The surface we are looking at was largely helical, with exposed aromatic side chains, a pair of arginines at one edge and a short strand nearby. It belonged to an amidohydrolase-related domain-containing protein from a Chloroflexota bacterium, and a 73-residue minibinder lay across it.

Here is the target: MRKIDAFAHILPRRYLDRLDKHLETSITSRQLRYYREGVFGFNPALTDLEARWRAMDTIGEYAQVLVLAVPPLEDVGPPEVAADFARLANDEMADLVAKHPDRFVGFAAALPFNDIDASLLELDRAVDRLGALGSRCSPTCEAHQSTTPASSRSWHASKR

And here is the starting binder: PSKATQFDEMLQQVYEEMYDEAMANEDEEDEEEFERNMKMAEEAVQAILEVMMKGGSPREAEEKVEKIMKKYQ

Predicted complex (target, then binder):
């Protein structure tokens, strides 16, 4: 019997490839270096499914609900760009769920929160046509930050 | 939250805090400080992944990350 009690962050391969190309011309060189030299590279399991399978197997038989990893779509570009990337992300997550039903049971829709109308349109599409389970709380939803263990937030030198 | 969720959230927090630290440098980038912060973040992520892959606990990973952060202070 599978236990489904966790969201799991992912950067689908086609989404990441297109995002990386877009970021080349849309963010500062410092921001790009942090993504390319850091976030996109440090953990292969974010994108590489075989690395993800090995991690999941170590933890035991576990099914995941996918959610798009950083950056938030509102940081990717203006509303029309963010909406395009939201559609791509949701299409890719839906495809992963369809192809690997033994590992993925669903996904939460990625939404372009810098445009409320586009977010509602994309949520309707993702739920209605792609089978998304809903969406996660927006990055501005502060009520849920308090569930993070205080010790994990206190390890940075700039925070007490 | 499950062990898997706790490891995943820990990794995401390192990524977010790494980004925040990079942007806090007032638009001017000290290349040595950037490289130092990147190395610190890489060590933290690798420590989390190593604990996870050997079947350790999230608390064990948290303790290793705390030691790494102190090393770079």
């Amino acid at each position: 019997m599978r236990k489904i009690d966790a969201f799991a962050h992912i950067l689908p391969r086609r989404y990441l490839d297109r995002l990386d190309k877009h970021l080349e011309t849309s963010i500062t060189s410092r921001q790009l270096r942090y993504y390319r030299e850091g976030v996109f590279g440090f953990n292969p399991a974010l994108t590489d499914l075989e690395a993800r399978w090995r991690a999941m197997d170590t933890i035991g038989e576990y099914a995941q609900v996918l959610v798009l990893a950083v950056p938030p779509l509102e940081d990717v570009g203006p509303p029309e760009v963010a909406a395009d990337f939201a559609r791509l992300a949701n299409d890719e997550m839906a495809d992963l769920v369809a192809k690997h039903p033994d590992r993925f049971v669903g996904f939460a829709a990625a939404l372009p929160f810098n445009d409320i109308d586009a977010s509602l349109l994309e949520l309707d599409r993702a739920v209605d046509r792609l089978g998304a389970l809903g969406s996660r709380c927006s990055p501005t939803c502060e009520a849920h930050q308090s569930t993070t263990p205080a010790s994990s937030r206190s390890w940075h030198a700039s925070k007490r | 939250p499950s062990k898997a969720t706790q490891f995943d959230e820990m990794l995401q927090q390192v990524y977010e805090e790494m980004y925040d630290e990079a942007m806090a440098n007032e638009d001017e980038e000290d290349e040595e400080e950037f490289e130092r912060n990147m190395k610190m973040a890489e060590e933290a992520v690798q420590a989390i992944l190593e604990v996870m892959m050997k079947g350790g606990s999230p608390r064990e990973a948290e303790e290793k990350v705390e030691k790494i952060m102190k090393k770079y202070q």

Every structure here was computed, and every verdict on binding was a prediction drawn from a modeled interface, with nothing measured.

The binder's first helix ran from target Ile59 and His9 toward Tyr34, and its second came back past target Arg33 and Phe42. Each round mutated the best binder so far, which I'll call the template.

Round one paired Glu9Gln with Gln12Glu in the first helix. Glu9 had no steady partner, while Gln12 rested against target His9. Modeling suggested that, upon these mutations, the binder gained affinity, and this became the template. Gln9 stayed free and Glu12 still met His9. An acid may suit that histidine, but neither mutation was tested alone.

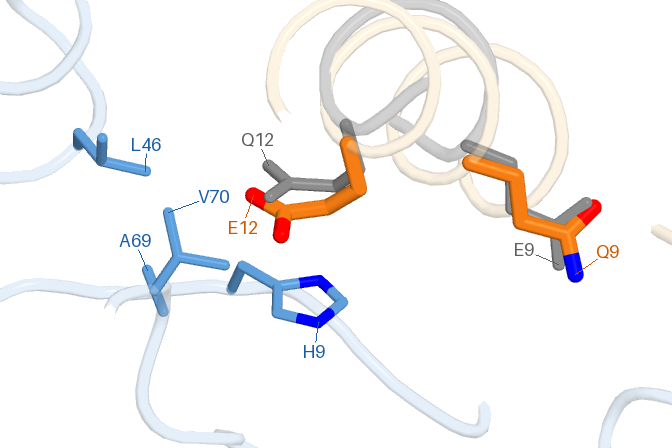
Gln12Glu and Glu9Gln near target His9, Leu46, Ala69 and Val70, with old side chains gray, new ones orange and target residues blue. These views use one predicted model apiece and draw its polar contacts as dashes; the text counts only contacts that most of the models share.

Round two tried Met23Glu, where methionine lay against target Arg30 and Gln31. The variant was predicted to keep its affinity, so the template stood. Glutamate held only Gln31, and new packing by binder Tyr19 and Phe34 perhaps compensated.

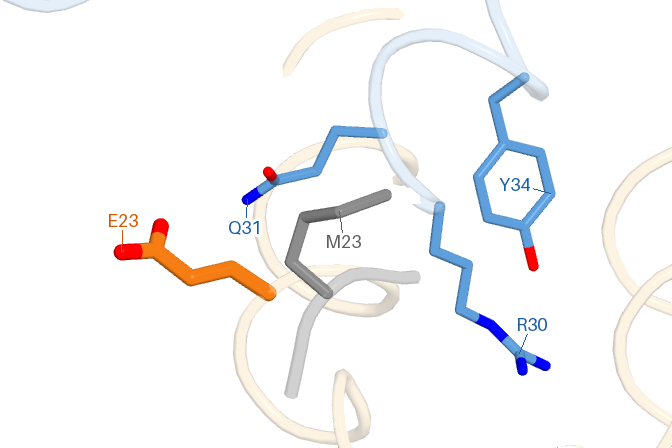
Met23Glu beside target Arg30, Gln31 and Tyr34.

In round three, Ala4Met replaced an alanine tucked against target Ile59 and Tyr62. Binding was expected to decrease relative to the template. Methionine kept Ile59 but lost Tyr62, and binder Asp8 left target Ala8, suggesting that a long side chain fitted awkwardly.

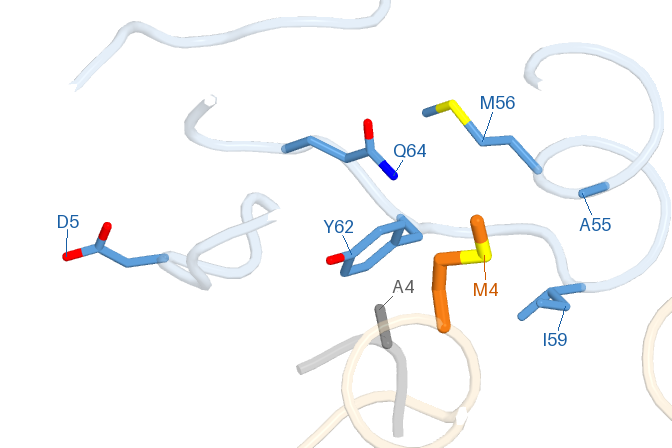
Ala4Met among target Asp5, Ile59 and Tyr62.

Round four, Glu26Asp, shortened a loop residue that grazed target Arg30. Modeling suggested that the binder retained its affinity, and the template stayed. Aspartate made no lasting contact, so that light touch probably mattered little.

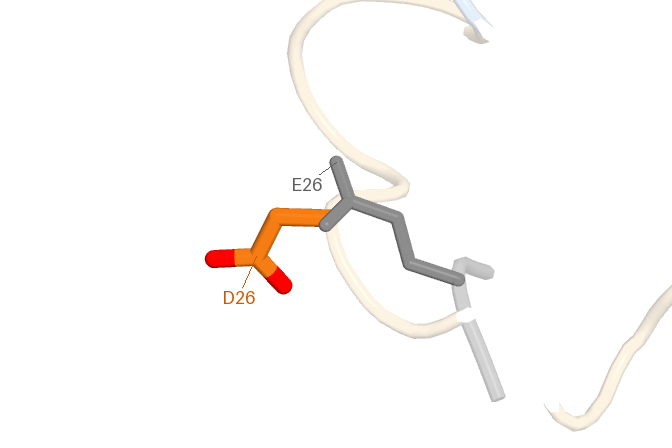
Glu26Asp, with the old binder laid onto the new pose and no target residue near enough to draw.

Round five brought Glu42Ile to the second helix, where glutamate leaned on target Phe42. The variant was predicted to lose a great deal of affinity. Isoleucine still met the ring, but the binder shifted and its Met18 lost that same ring. Glutamate may have helped set the binder's orientation.

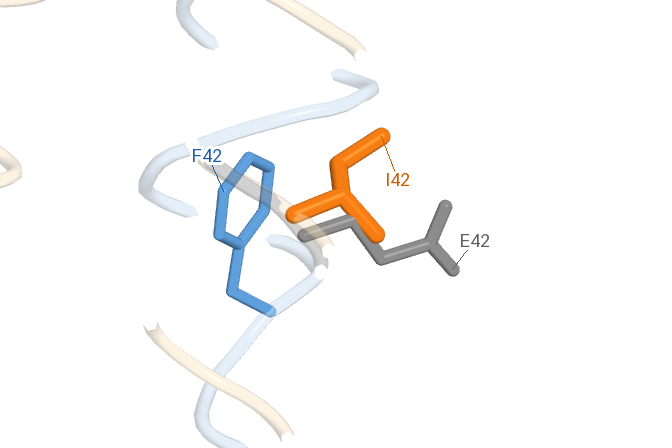
Glu42Ile beside target Phe42.

Round six combined Ala4Pro and Phe7Leu. Ala4 sat against target Ile59 and Tyr62, and Phe7 brushed Ile59. Binding was expected to fall below the template's. Neither new residue held Ile59, and the binder moved. Proline may have disturbed the helix, though the smaller leucine could share the blame.

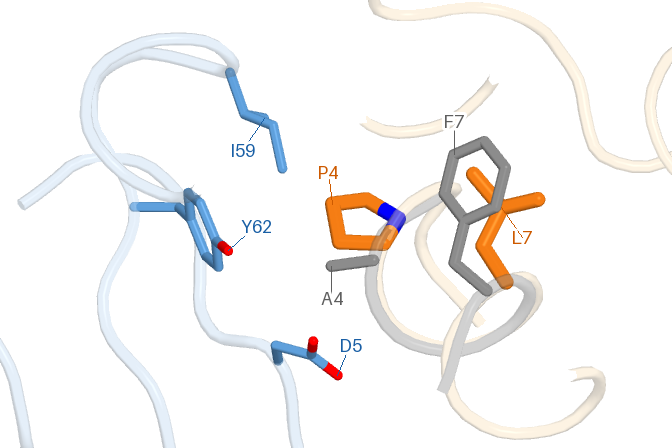
Ala4Pro and Phe7Leu near target Asp5, Ile59 and Tyr62.

Round seven was Ala41Met, at a second-helix alanine that scarcely reached target Phe42. Modeling suggested that the binder gained affinity, and the mutation was carried forward. Methionine lay against both target Tyr34 and Phe42, its flexible, nonpolar chain probably filling space between the rings.

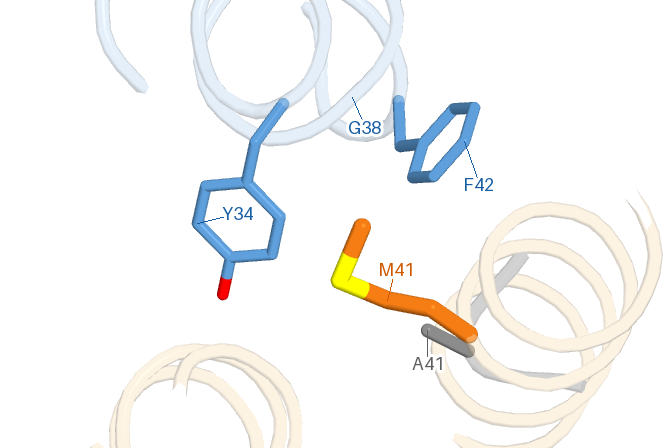
Ala41Met with target Tyr34, Gly38 and Phe42.

Round eight joined Glu17Ala, which removed a side chain touching target Ser154, with Glu66Arg, at a third-helix position without a steady partner. The variant was predicted to lose affinity. Neither replacement engaged the target, and binder Val65 lost target Trp155. Trimming position 17 may have loosened this edge, although the two effects were not separated.

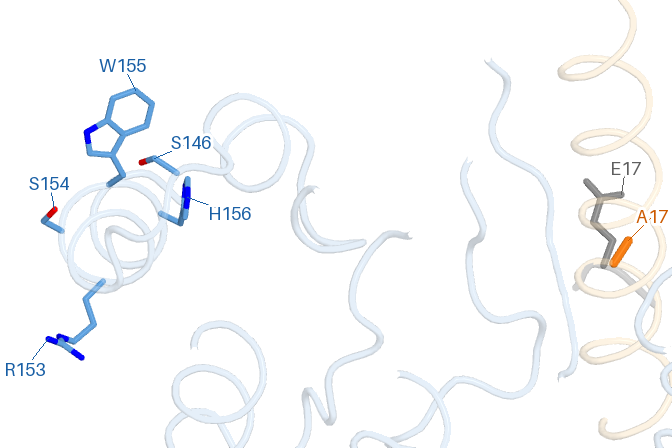
Glu17Ala near target Arg153, Ser154 and Trp155.

Round nine tried Glu17Tyr with Glu35Asp. Glu17 touched target Ser154, while Glu35 formed a salt bridge with target Arg33 but sat near target Glu37. Binding was expected to increase, making this the template. Tyrosine reached target Trp155 and Lys159, and aspartate kept the bridge without crowding Glu37. Aromatic packing, reduced repulsion or both could explain the gain.

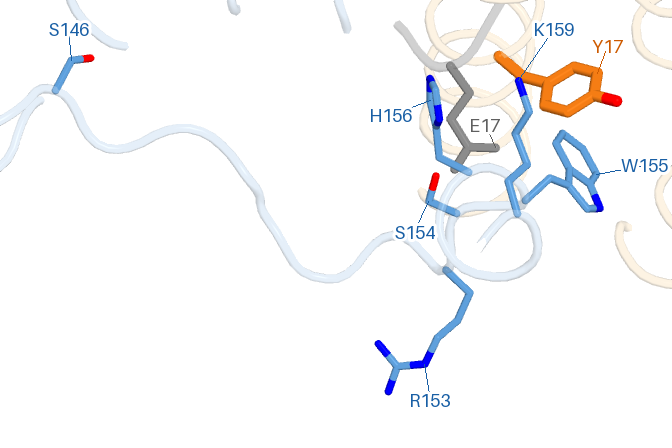
Glu17Tyr near target Ser154, Trp155 and Lys159.

In round ten, Glu16Gln neutralized a first-helix residue that skimmed target Tyr34. Modeling suggested that the binder lost affinity. Glutamine settled against target Ala143. The negative charge may have mattered, but the contacts offered no clear explanation.

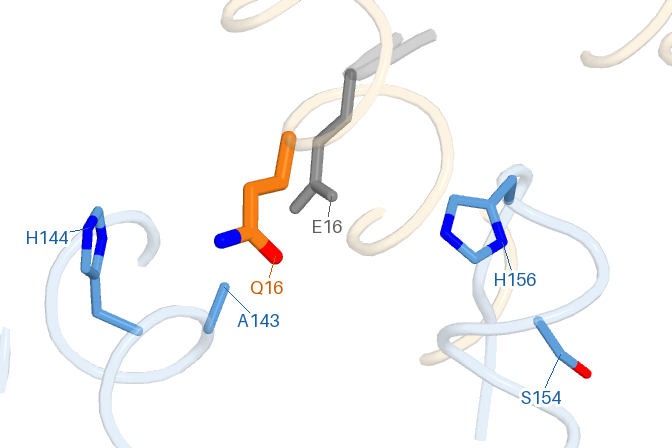
Glu16Gln near target Ala143, His144, Ser154 and His156.

Round eleven, Glu31Asp, shortened a second-helix acid paired with target Arg30. The variant was predicted to keep its affinity, leaving the template unchanged. The salt bridge survived, so either length apparently served.

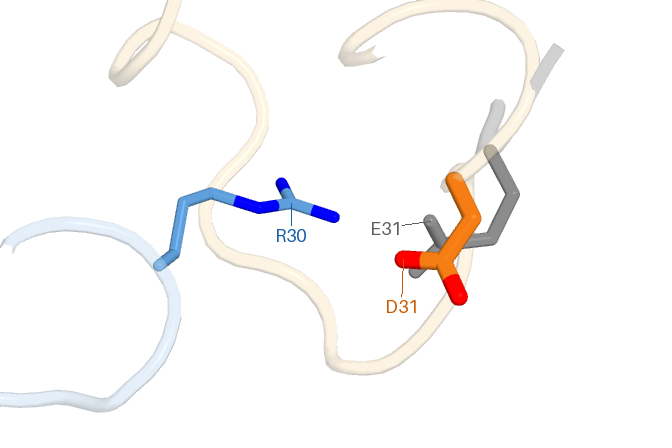
Glu31Asp beside target Arg30.

Round twelve combined Asn25Ile, in the loop grazing target Arg30, with Val45Phe, where valine rested on target Phe42. Binding was expected to drop far below the template's. Ile25 lay against Arg30 with a backbone hydrogen bond, and Phe45 still met Phe42, but binder Ala4 and Tyr15 lost target Ile59 and Leu46, respectively. The bulky ring may have pried at the interface, though the loop mutation could also be responsible.

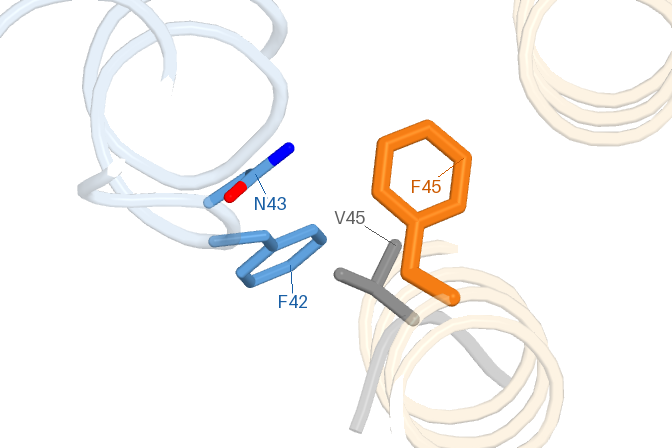
Val45Phe beside target Phe42 and Asn43.

Round thirteen was Ala22Leu, late in the first helix, where alanine only just reached target Arg30 and Tyr34. Modeling suggested that the binder gained affinity, and leucine joined the template. It nestled against Tyr34, probably covering more of the ring, while the backbone of binder Glu28 gained a hydrogen bond to Arg30.

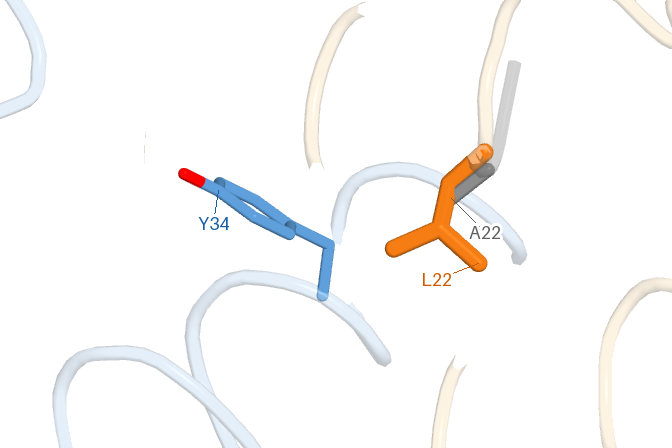
Ala22Leu beside target Tyr34, with the old binder laid onto the new pose.

Round fourteen paired Glu16Asp with Glu28Asp. Glu16 skimmed target Tyr34, and Glu28 held target Arg30 through its own backbone. The variant was predicted to keep its affinity, and the template stood. Both contacts persisted, plausibly because neither depended much on side-chain length, and both charges were preserved.

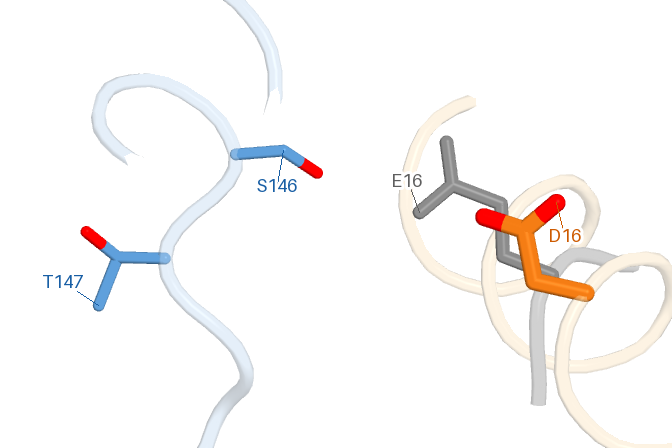
Glu16Asp near target Ser146 and Thr147.

In round fifteen, Met41Tyr replaced the methionine lying among target Tyr34, Gly38, Val39 and Phe42. Binding was expected to decrease relative to the template. Tyrosine merely brushed Phe42, and binder Leu22 lost Tyr34. A rigid ring apparently could not go where methionine did.

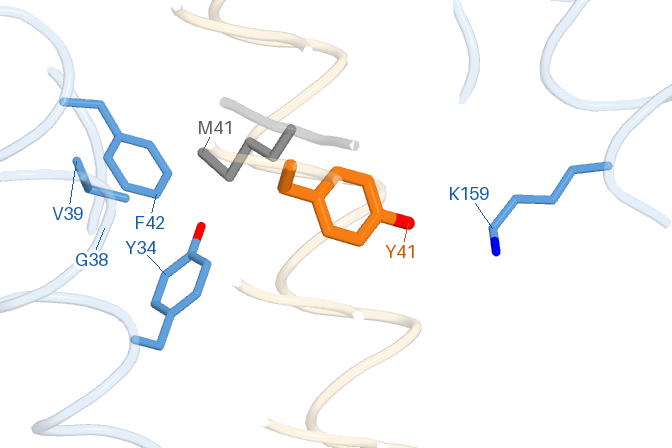
Met41Tyr with target Tyr34, Gly38, Val39 and Phe42.

Round sixteen combined Glu42Asn and Leu49Arg, at second-helix residues resting on target Phe42 and Asn43, respectively. Modeling suggested that the binder suffered a large loss of affinity. Asn42 hydrogen-bonded to the backbone of target Glu37, and Arg49 to Asn43, but binder Tyr15, Met38 and Met41 each lost some packing. The new polar bonds probably did not repay that cost, and neither mutation could be singled out.

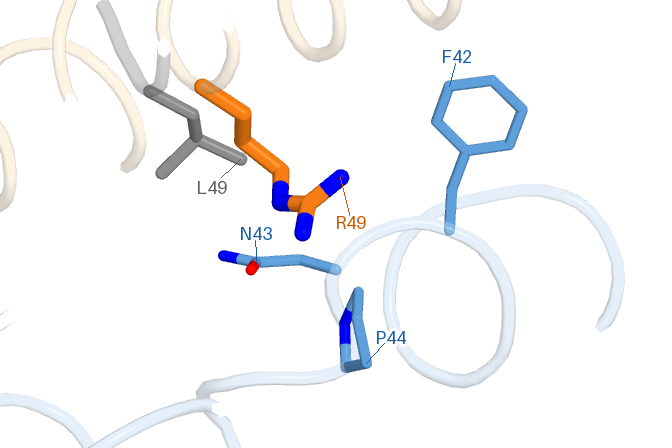
Leu49Arg beside target Phe42, Asn43 and Pro44.

The best design was therefore the template from round thirteen, carrying Glu9Gln, Gln12Glu, Glu17Tyr, Ala22Leu, Glu35Asp and Ala41Met. It was predicted to bind far better than the starting binder, through a confidently modeled interface.

Here is its sequence: PSKATQFDQMLEQVYEYMYDELMANEDEEDEEEFDRNMKMMEEAVQAILEVMMKGGSPREAEEKVEKIMKKYQ

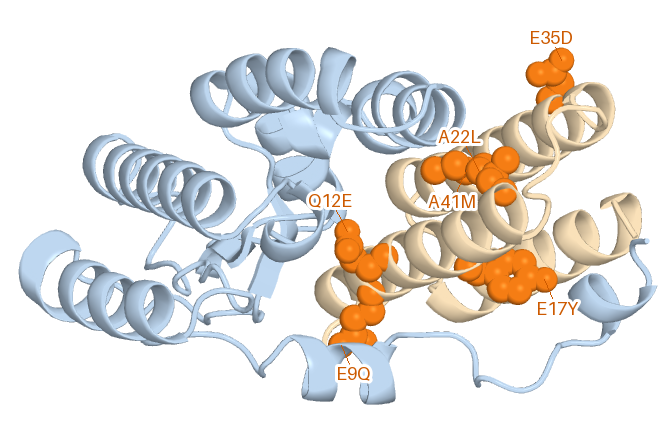
The whole final complex, with the target pale blue, the binder pale orange and side chains that differ from the start as orange spheres.

So what did this target want? The predictions favored nonpolar side chains fitted around target Tyr34 and Phe42. Leucine at binder position 22 and methionine at 41 each helped on their own, alongside the existing Tyr19, Met38 and Val45. Around that core, the favored binder offered Asp8 and Glu12 to target His9, acids at 31 and 35 to the target's Arg30 and Arg33 patch, and Tyr17 to target Trp155, although the gains at 12, 17 and 35 came only in paired mutations.

The predictions also favored keeping a small alanine at binder position 4, an acid at 16 and glutamate at 42. They argued against tyrosine at 41 and, less certainly because other mutations came along, against phenylalanine at 45 and arginine at 49. Added bulk was favored where an alanine fell just short of the target's aromatic rings, provided the replacement could fit without displacing the packing around it.